Substitutions in a minibinder designed against a tryptophan-rich sensory protein

The target was the tryptophan-rich sensory protein from Chloroflexota. The site considered lay mainly along its helices, with a short stretch of loop, and mixed nonpolar side chains with polar and charged ones.

Target sequence: MKWSSRVSYFLAGACFTNAVPHLIIAATGRRNLTPFGRDSSPGVNLLWSGINFASGYLLVRFADRHTGEDKANGKTWLVPYETGRFCWSLFGVLYAWFTSRSVGSEAKRSLP

Starting sequence of the 77-residue helical minibinder: MKEREREEERKRYKRQMLLQLVQLYEFLQSALTLFKVMDEADDGDDSSEEERESRERLVELFERALEEVEEELEELL

Backbone model:
């Protein structure tokens, strides 16, 4: 498999992983951080989710086109793809954990 | 007035929990898929018994963790 295809599948995995939390936030009527604002509306979260999904789709299409008929044995593309999902979801867990600790630390300091 | 403030704090807490659980769900699902792909690529001839047993324990652990995360998500949704 070419390196360009590996990178594209990896990035697609990251994009699809990022799309899911923003979609769930939008569907539940909540607000969350996006590149468009710290406390973006459910509609803005839905838009960002859609952008990530479209980007992931296009990256998969690009990678498929570069891989050609090597995809015939079916599952070698899953390794870079799932690695991208794994790394991004791990980053998401760590970021949420650090954000939670920062908020908790500030709340503790400001309480009498 | 303090009742409203406590409700807003509960909403923020539930949002943070929801986001953490969603990310954990995706992490566990991806790890399980990678284990499955590795098992299918491994022809079994060169794997040690220790390596195989370790993978089986991790798969079991991740599957149980995934079930718990799914239950917690249902409560928040």
């Amino acid at each position: 498999m070419k390196w360009s295809s590996r990178v594209s599948y990896f990035l697609a995995g990251a994009c699809f992983t990022n799309a899911v939390p923003h979609l769930i936030i939008a569907a539940t009527g909540r607000r969350n951080l996006t590149p468009f604002g710290r406390d973006s509306s459910p509609g803005v979260n839905l838009l960002w989710s859609g952008i990530n999904f479209a980007s992931g789709y296009l990256l998969v299409r690009f990678a498929d086109r570069h891989t050609g008929e090597d995809k015939a044995n079916g599952k070698t593309w899953l390794v870079p793809y799932e690695t991208g999902r794994f790394c991004w979801s791990l980053f998401g867990v760590l970021y949420a954990w650090f954000t939670s600790r920062s908020v908790g630390s500030e709340a503790k300091r400001s309480l009498p | 007035m303090k009742e409203r403030e406590r409700e807003e704090e509960r909403k923020r807490y539930k949002r943070q929990m929801l986001l953490q659980l969603v990310q954990l769900y995706e992490f566990l699902q991806s790890a399980l898929t990678l284990f499955k792909v590795m098992d299918e690529a491994d022809d079994g001839d060169d794997s040690s018994e220790e390596e195989r047993e370790s993978r089986e324990r991790l798969v079991e652990l991740f599957e149980r963790a995934l079930e718990e995360v799914e239950e917690e998500l249902e409560e928040l949704l």

All structures were generated by modelling, and all effects on binding were predicted from those structures, not measured. Each mutant was made from the best design so far, called the current lead, and compared with it.

(1) The first mutant had glycine in place of Gln16, glutamine in place of Leu18 and glutamine in place of Leu77. The starting design could not be placed reliably on the target, so the original residues had no assignable contacts. Predicted affinity was lower, and the starting design was kept. The mutant could not be placed either, leaving the decline unexplained.

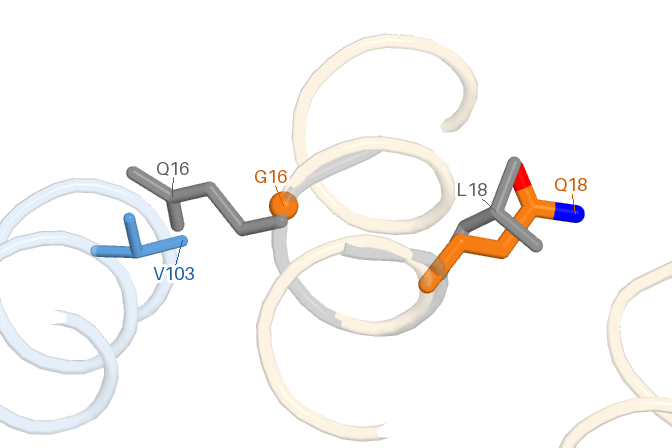
Glutamine in place of Leu18 and glycine in place of Gln16 are shown with target Val103, the old binder laid onto the new pose (old side chains gray, new ones orange, target residues blue). These views use one predicted model apiece and draw its polar contacts as dashes; the text counts only contacts that most of the models share.

(2) Glutamine was tried in place of Glu26, a first-helix residue that likewise had no defined contacts. The mutant was predicted to bind more tightly and became the current lead. It adopted a well-defined pose, in which Gln26 lay against target Thr17 and Val20 and formed hydrogen bonds to Arg85 and the Thr17 backbone. An amide can both donate and accept hydrogen bonds, and it probably suited this partly nonpolar spot better than a carboxylate, which is costly to bury.

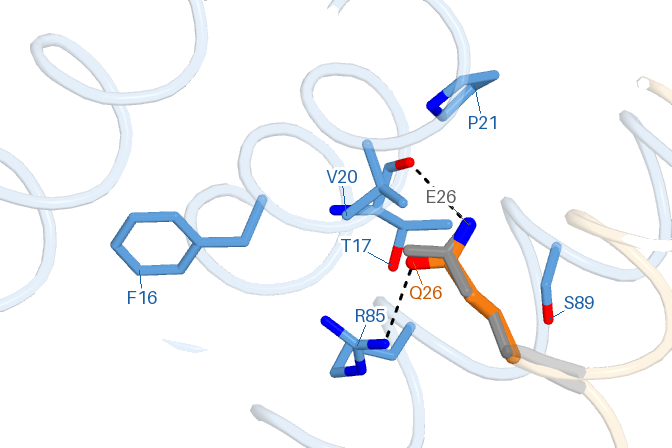
Glutamine in place of Glu26 is shown with target Phe16, Thr17, Val20, Pro21, Arg85 and Ser89.

(3) Asparagine was put in place of Leu18, which rested against target Ile24 and Arg30. The substitution was predicted to be very harmful and was dropped. No dependable binding pose remained, suggesting that a short polar side chain could not replace leucine's nonpolar contact.

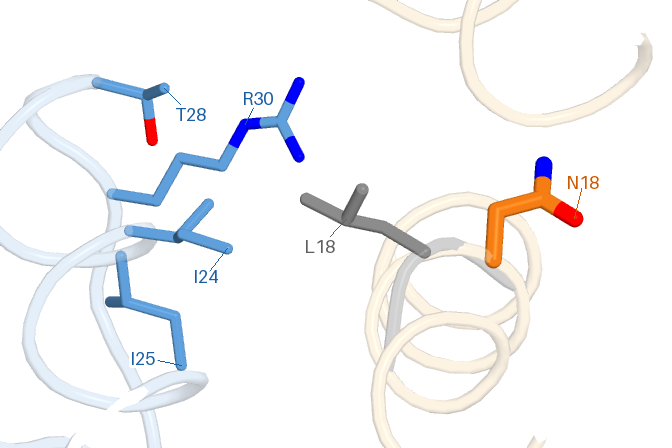
Asparagine in place of Leu18 is shown with target Ile24, Ile25, Thr28 and Arg30.

(4) This mutant carried tyrosine in place of Leu77, the binder's terminal residue, which only grazed target Ile24 and Thr28. Predicted affinity was much lower, and leucine was retained. The binder's position became uncertain. The larger ring may have been hard to accommodate, but such light contacts did not explain so large an effect.

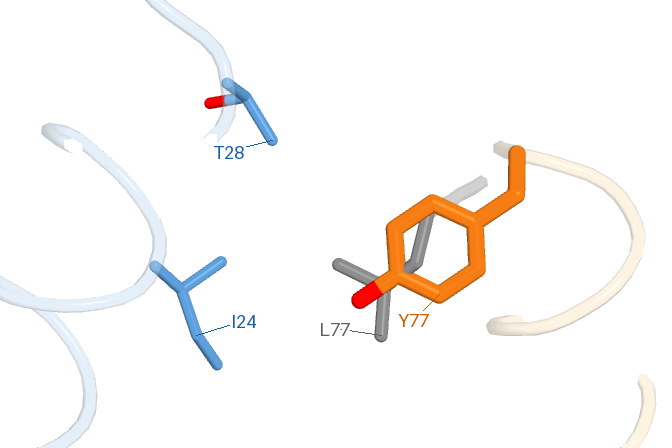
Tyrosine in place of Leu77 is shown with target Ile24 and Thr28.

(5) Three substitutions were combined: aspartate in place of Gln23, lysine in place of Glu40 and arginine in place of Leu77. Gln23 had lain against target Gly92 and Val93, Glu40 had formed a salt bridge with target Lys75, and Leu77 had brushed target Ile24 and Thr28. The mutant was predicted to bind far more weakly and was discarded. It had no reliable pose. Charges beside nonpolar surfaces and repulsion from Lys75 were plausible causes, but could not be separated.

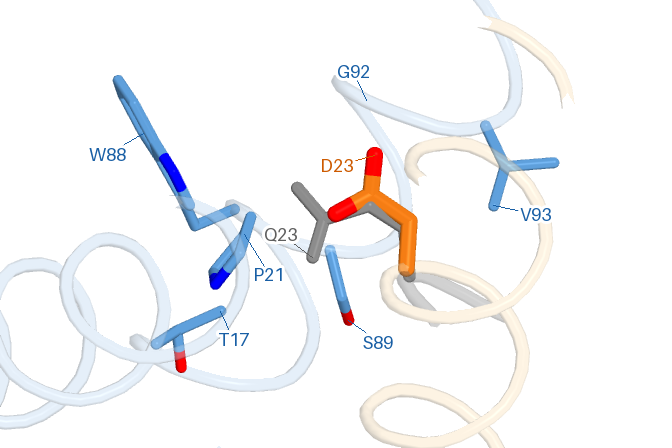
Aspartate in place of Gln23 is shown with target Thr17, Pro21, Trp88, Ser89, Gly92 and Val93.

(6) Glycine was tried in place of Leu18, the neighbour of target Ile24 and Arg30. The result was a much lower predicted affinity, so the current lead stood. The complex was again poorly defined. Glycine removes the side chain and tends to destabilize helices, and either could have contributed.

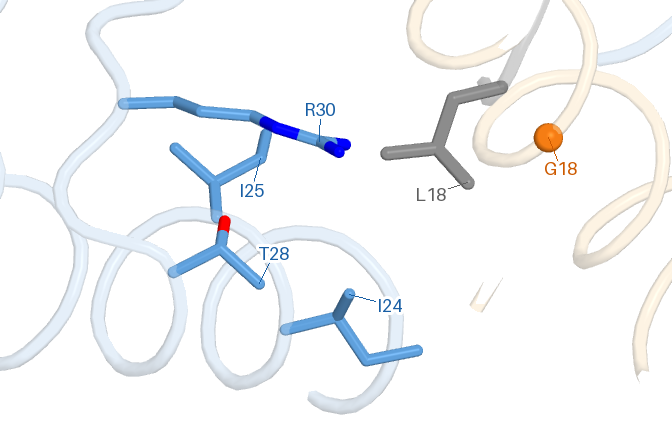
Glycine in place of Leu18 is shown with target Ile24, Ile25, Thr28 and Arg30.

(7) Tyrosine was introduced in place of Gln26, which touched target Val20 and was hydrogen-bonded to Arg85 and the Thr17 backbone. This was predicted to be strongly harmful, and glutamine stayed. The mutant could not be positioned with confidence. A bulky, rigid ring probably could neither fit the same space nor reproduce the amide's hydrogen bonds.

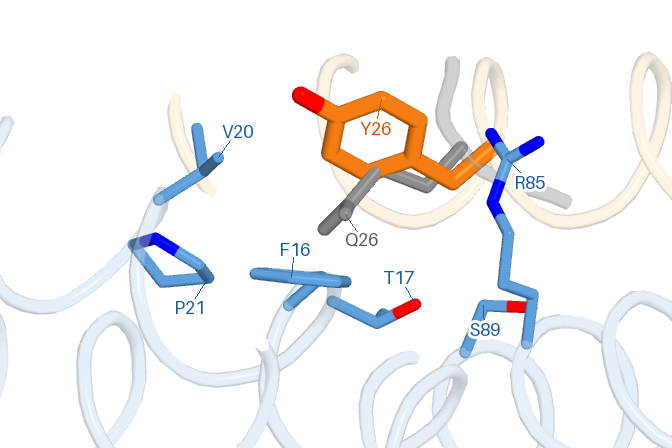
Tyrosine in place of Gln26 is shown with target Phe16, Thr17, Val20, Pro21, Arg85 and Ser89.

(8) Glutamate was put in place of Arg15, which made a salt bridge with target Asp39 and a hydrogen bond to the backbone of target Arg31. Predicted affinity was lower, and the substitution was not kept. No clear pose emerged. Negative charge near target Asp39 may have been unfavorable, which would not mean that arginine itself was required.

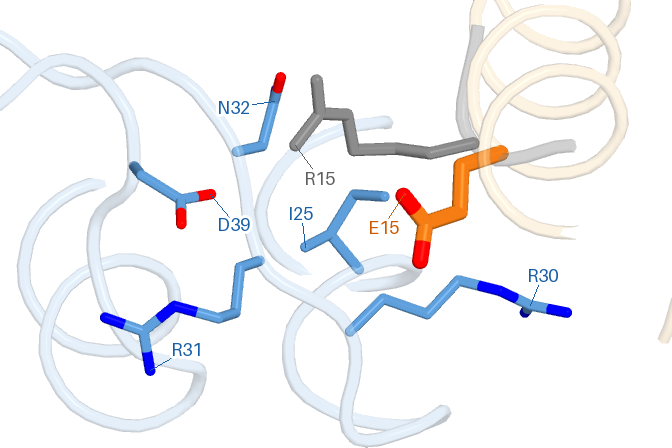
Glutamate in place of Arg15 is shown with target Ile25, Arg30, Arg31, Asn32 and Asp39.

(9) The next mutant had glutamate in place of Val37, which sat against target Leu78. It was predicted to bind much more weakly and was set aside. Its placement was unresolved. Exchanging a nonpolar contact for a charge may have been more than the interface could tolerate in this particular design.

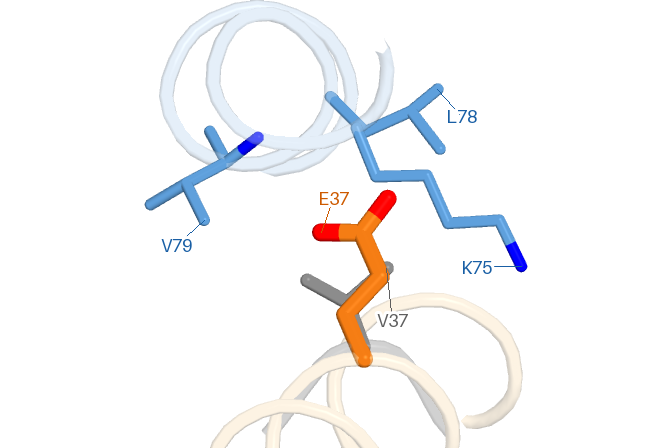
Glutamate in place of Val37 is shown with target Lys75, Leu78 and Val79, the mutant laid onto the earlier design's pose.

(10) Lysine was tried in place of Val22, which nestled against target Pro21 and Ile24. The substitution was predicted to be very harmful, and valine was retained. Modelling gave no trustworthy arrangement of the two chains. A long, charged side chain was probably a poor match for this nonpolar patch.

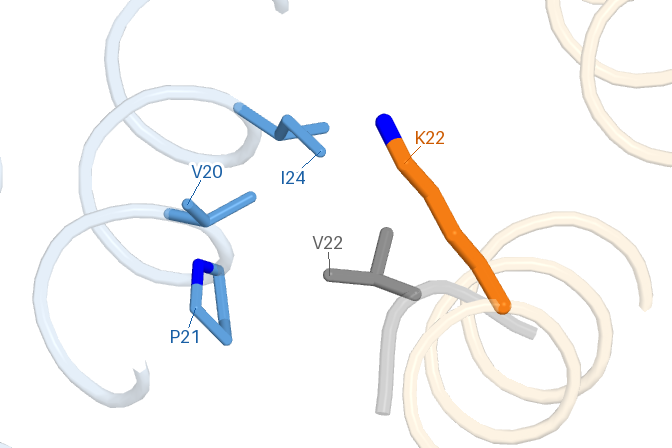
Lysine in place of Val22 is shown with target Val20, Pro21 and Ile24.

(11) Phenylalanine was put in place of Gln20, which contacted target Ala96. Predicted affinity was much higher, and this mutant, which also carried Gln26, became the current lead. Phe20 reached target Val93 and Trp97 as well as Ala96, and binder Arg15 gained contact with target Arg30. The ring probably covered a hydrophobic patch that glutamine had left largely exposed.

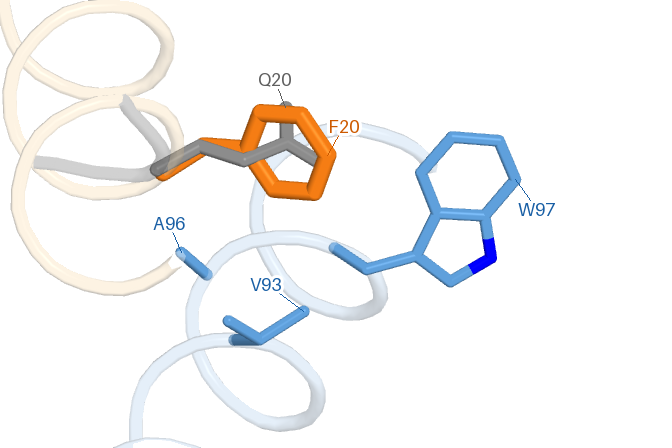
Phenylalanine in place of Gln20 is shown with target Val93, Ala96 and Trp97.

(12) This mutant had asparagine in place of Gln23, which lay over target Gly92 and Val93. The substitution was predicted to be helpful and was carried forward. Asn23 kept the same partners, while binder Phe27 lost its packing against target Ser89. The shorter amide may have fitted better where the helices approached closely, although the contacts did not explain the gain.

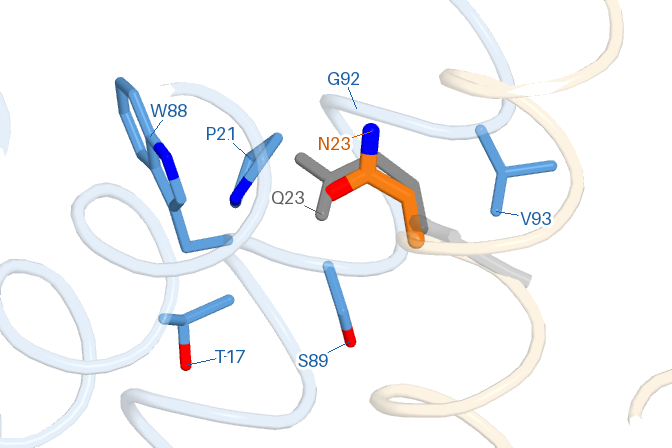
Asparagine in place of Gln23 is shown with target Thr17, Pro21, Trp88, Ser89, Gly92 and Val93.

(13) Asparagine was introduced in place of Gln16, which skimmed target Ala96, Thr99 and Ser100. Predicted affinity was about the same, and the current lead was kept. Asn16 lightly touched those residues and Val103. Elsewhere, binder Phe20 and Phe27 settled against target Ala96 and Ser89, respectively, and binder Ser30 formed a hydrogen bond to the backbone of target Phe86. Position 16 appeared too peripheral for this shortening to matter.

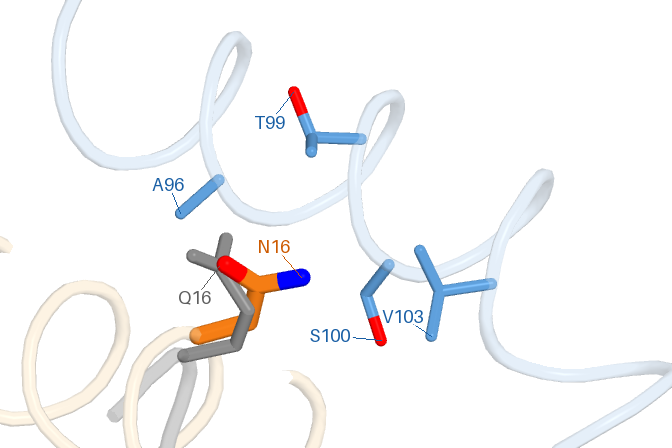
Asparagine in place of Gln16 is shown with target Ala96, Thr99, Ser100 and Val103.

(14) This mutant combined alanine in place of Arg15, asparagine in place of Gln16 and glutamine in place of Leu19. In the current lead, Arg15 contacted target Ile25, Arg30 and Asn32 and was hydrogen-bonded to the Arg31 backbone. Gln16 grazed target Ala96, Thr99 and Ser100, and Leu19 rested on target Ile25. The mutant was predicted to bind more weakly and was dropped. Ala15 retained only target Arg30, and Gln19 exchanged the Ile25 contact for a hydrogen bond to target Asn32. Asn16 met target Ala96 and Thr99, with a hydrogen bond to the Ala96 backbone, while binder Phe20 and Val22 gained contact with target Ala96 and Val20, respectively. Since Asn16 alone had been predicted to be harmless, the loss probably arose at position 15, position 19 or both.

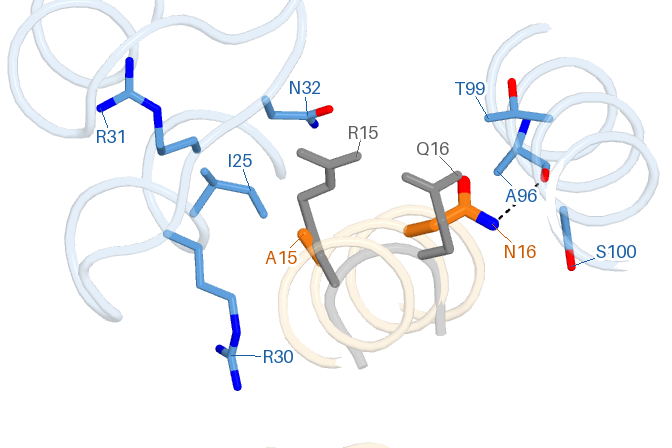
Alanine in place of Arg15 and asparagine in place of Gln16 are shown with target Ile25, Arg30, Arg31, Asn32, Ala96, Thr99 and Ser100.

(15) Glutamate in place of Val37, which still contacted target Leu78, was tried in the design now carrying Phe20 and Asn23. It was predicted to be harmless, but brought no clear gain and was not adopted. Glu37 stayed against Leu78 and formed a salt bridge with target Lys75. Binder Phe27 and Leu34 gained contact with target Ser89 and Val79, respectively, and binder Ser30 bonded to the target Phe86 backbone. The contrast with mutant 9 suggested that an interface better anchored elsewhere could accommodate the charge.

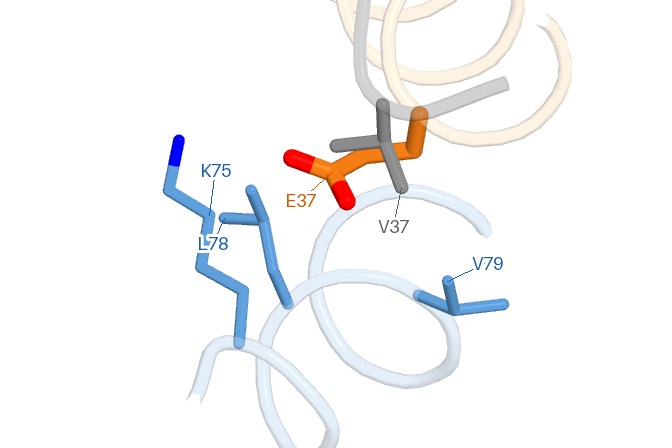
Glutamate in place of Val37 is shown with target Lys75, Leu78 and Val79.

(16) Threonine was put in place of Gln16, with its light contacts to target Ala96, Thr99 and Ser100. Predicted affinity was essentially unchanged, so glutamine remained. Thr16 lay against Ala96 and Ser100, binder Phe20 also met Ala96, and the hydrogen bond from binder Ser30 to the target Phe86 backbone reappeared. Position 16 again seemed tolerant of different polar side chains.

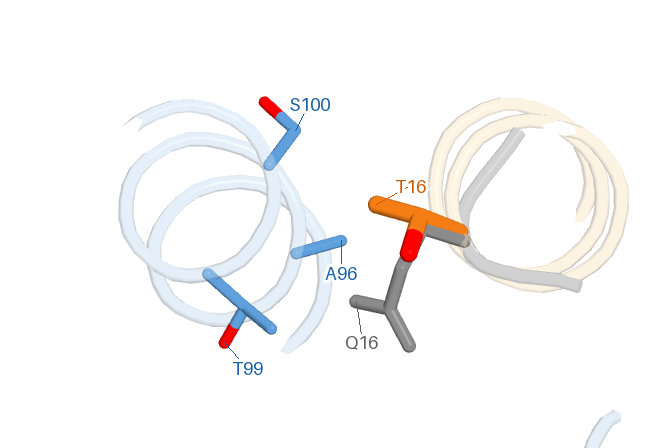
Threonine in place of Gln16 is shown with target Ala96, Thr99 and Ser100.

(17) Threonine in place of Arg15 was combined with alanine in place of both Phe27 and Ser30. Arg15 had engaged target Ile25 and the loop from Arg30 to Asn32. Phe27 had lain against target Phe86 and Leu90, with a hydrogen bond from its backbone to Ser89, and Ser30 had touched target Arg85 and Phe86. The mutant was predicted to bind more tightly and became the current lead. Thr15 only brushed arginine's former partners, Ala27 kept Phe86 and the backbone hydrogen bond, and Ala30 kept serine's contacts. Binder Glu9, Tyr13 and Leu19 gained contact with target Ala107, Ser100 and Pro21, respectively, while binder Leu24 lost target Val93. Smaller side chains may have let the helix settle differently, aided by alanine's helical preference, but no single substitution could be credited.

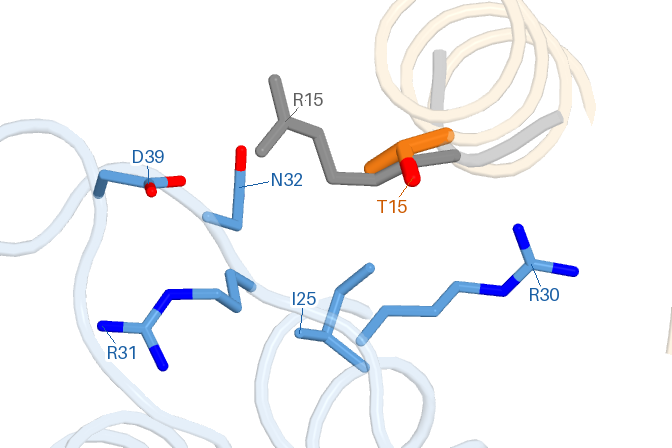
Threonine in place of Arg15 is shown with target Ile25, Arg30, Arg31, Asn32 and Asp39.

Mutant 17 was the best design overall, with a confidently modelled interface and a much higher predicted affinity than the starting design. It differed from the start by Thr15, Phe20, Asn23, Gln26, Ala27 and Ala30.

Final sequence: MKEREREEERKRYKTQMLLFLVNLYQALQAALTLFKVMDEADDGDDSSEEERESRERLVELFERALEEVEEELEELL

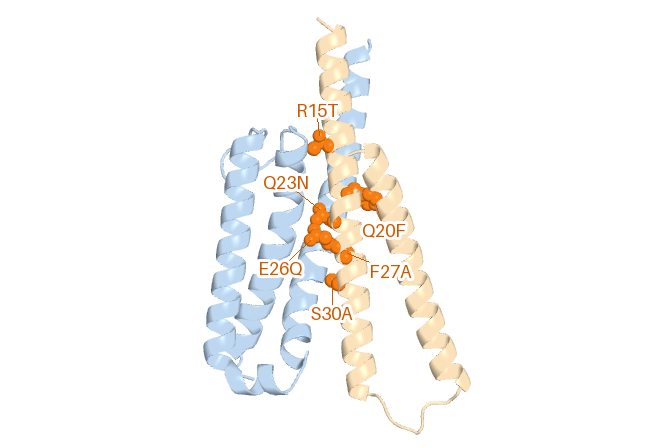
The whole final complex is shown with the target pale blue, the binder pale orange and the side chains that differ from the start as orange spheres.

For this target, the predictions favored an interface carried almost entirely by the binder's first helix. Nonpolar side chains suited positions 18, 19 and 22, facing target Pro21, Ile24 and Ile25, and an aromatic ring suited position 20, facing target Val93 and Trp97. Neutral amides were favored in the middle: asparagine at 23, over target Gly92 and Val93, and glutamine at 26, bridging target Thr17 and Arg85. Alanines at 27 and 30, facing target Phe86, were favored as a set with Thr15. Further along, Leu34 and Val37 covered target Val79 and Leu78, and Glu40 paired with target Lys75, although neither Leu34 nor Glu40 was tested alone. Position 16 accepted several polar residues.

The predictions disfavored glycine or a polar residue at 18, lysine at 22, glutamate at 15, glutamate or tyrosine at 26, tyrosine at 77, and the combined charge changes at 23, 40 and 77. Glutamate at 37 was tolerated only after the interface had improved elsewhere, so valine was the safer predicted choice there.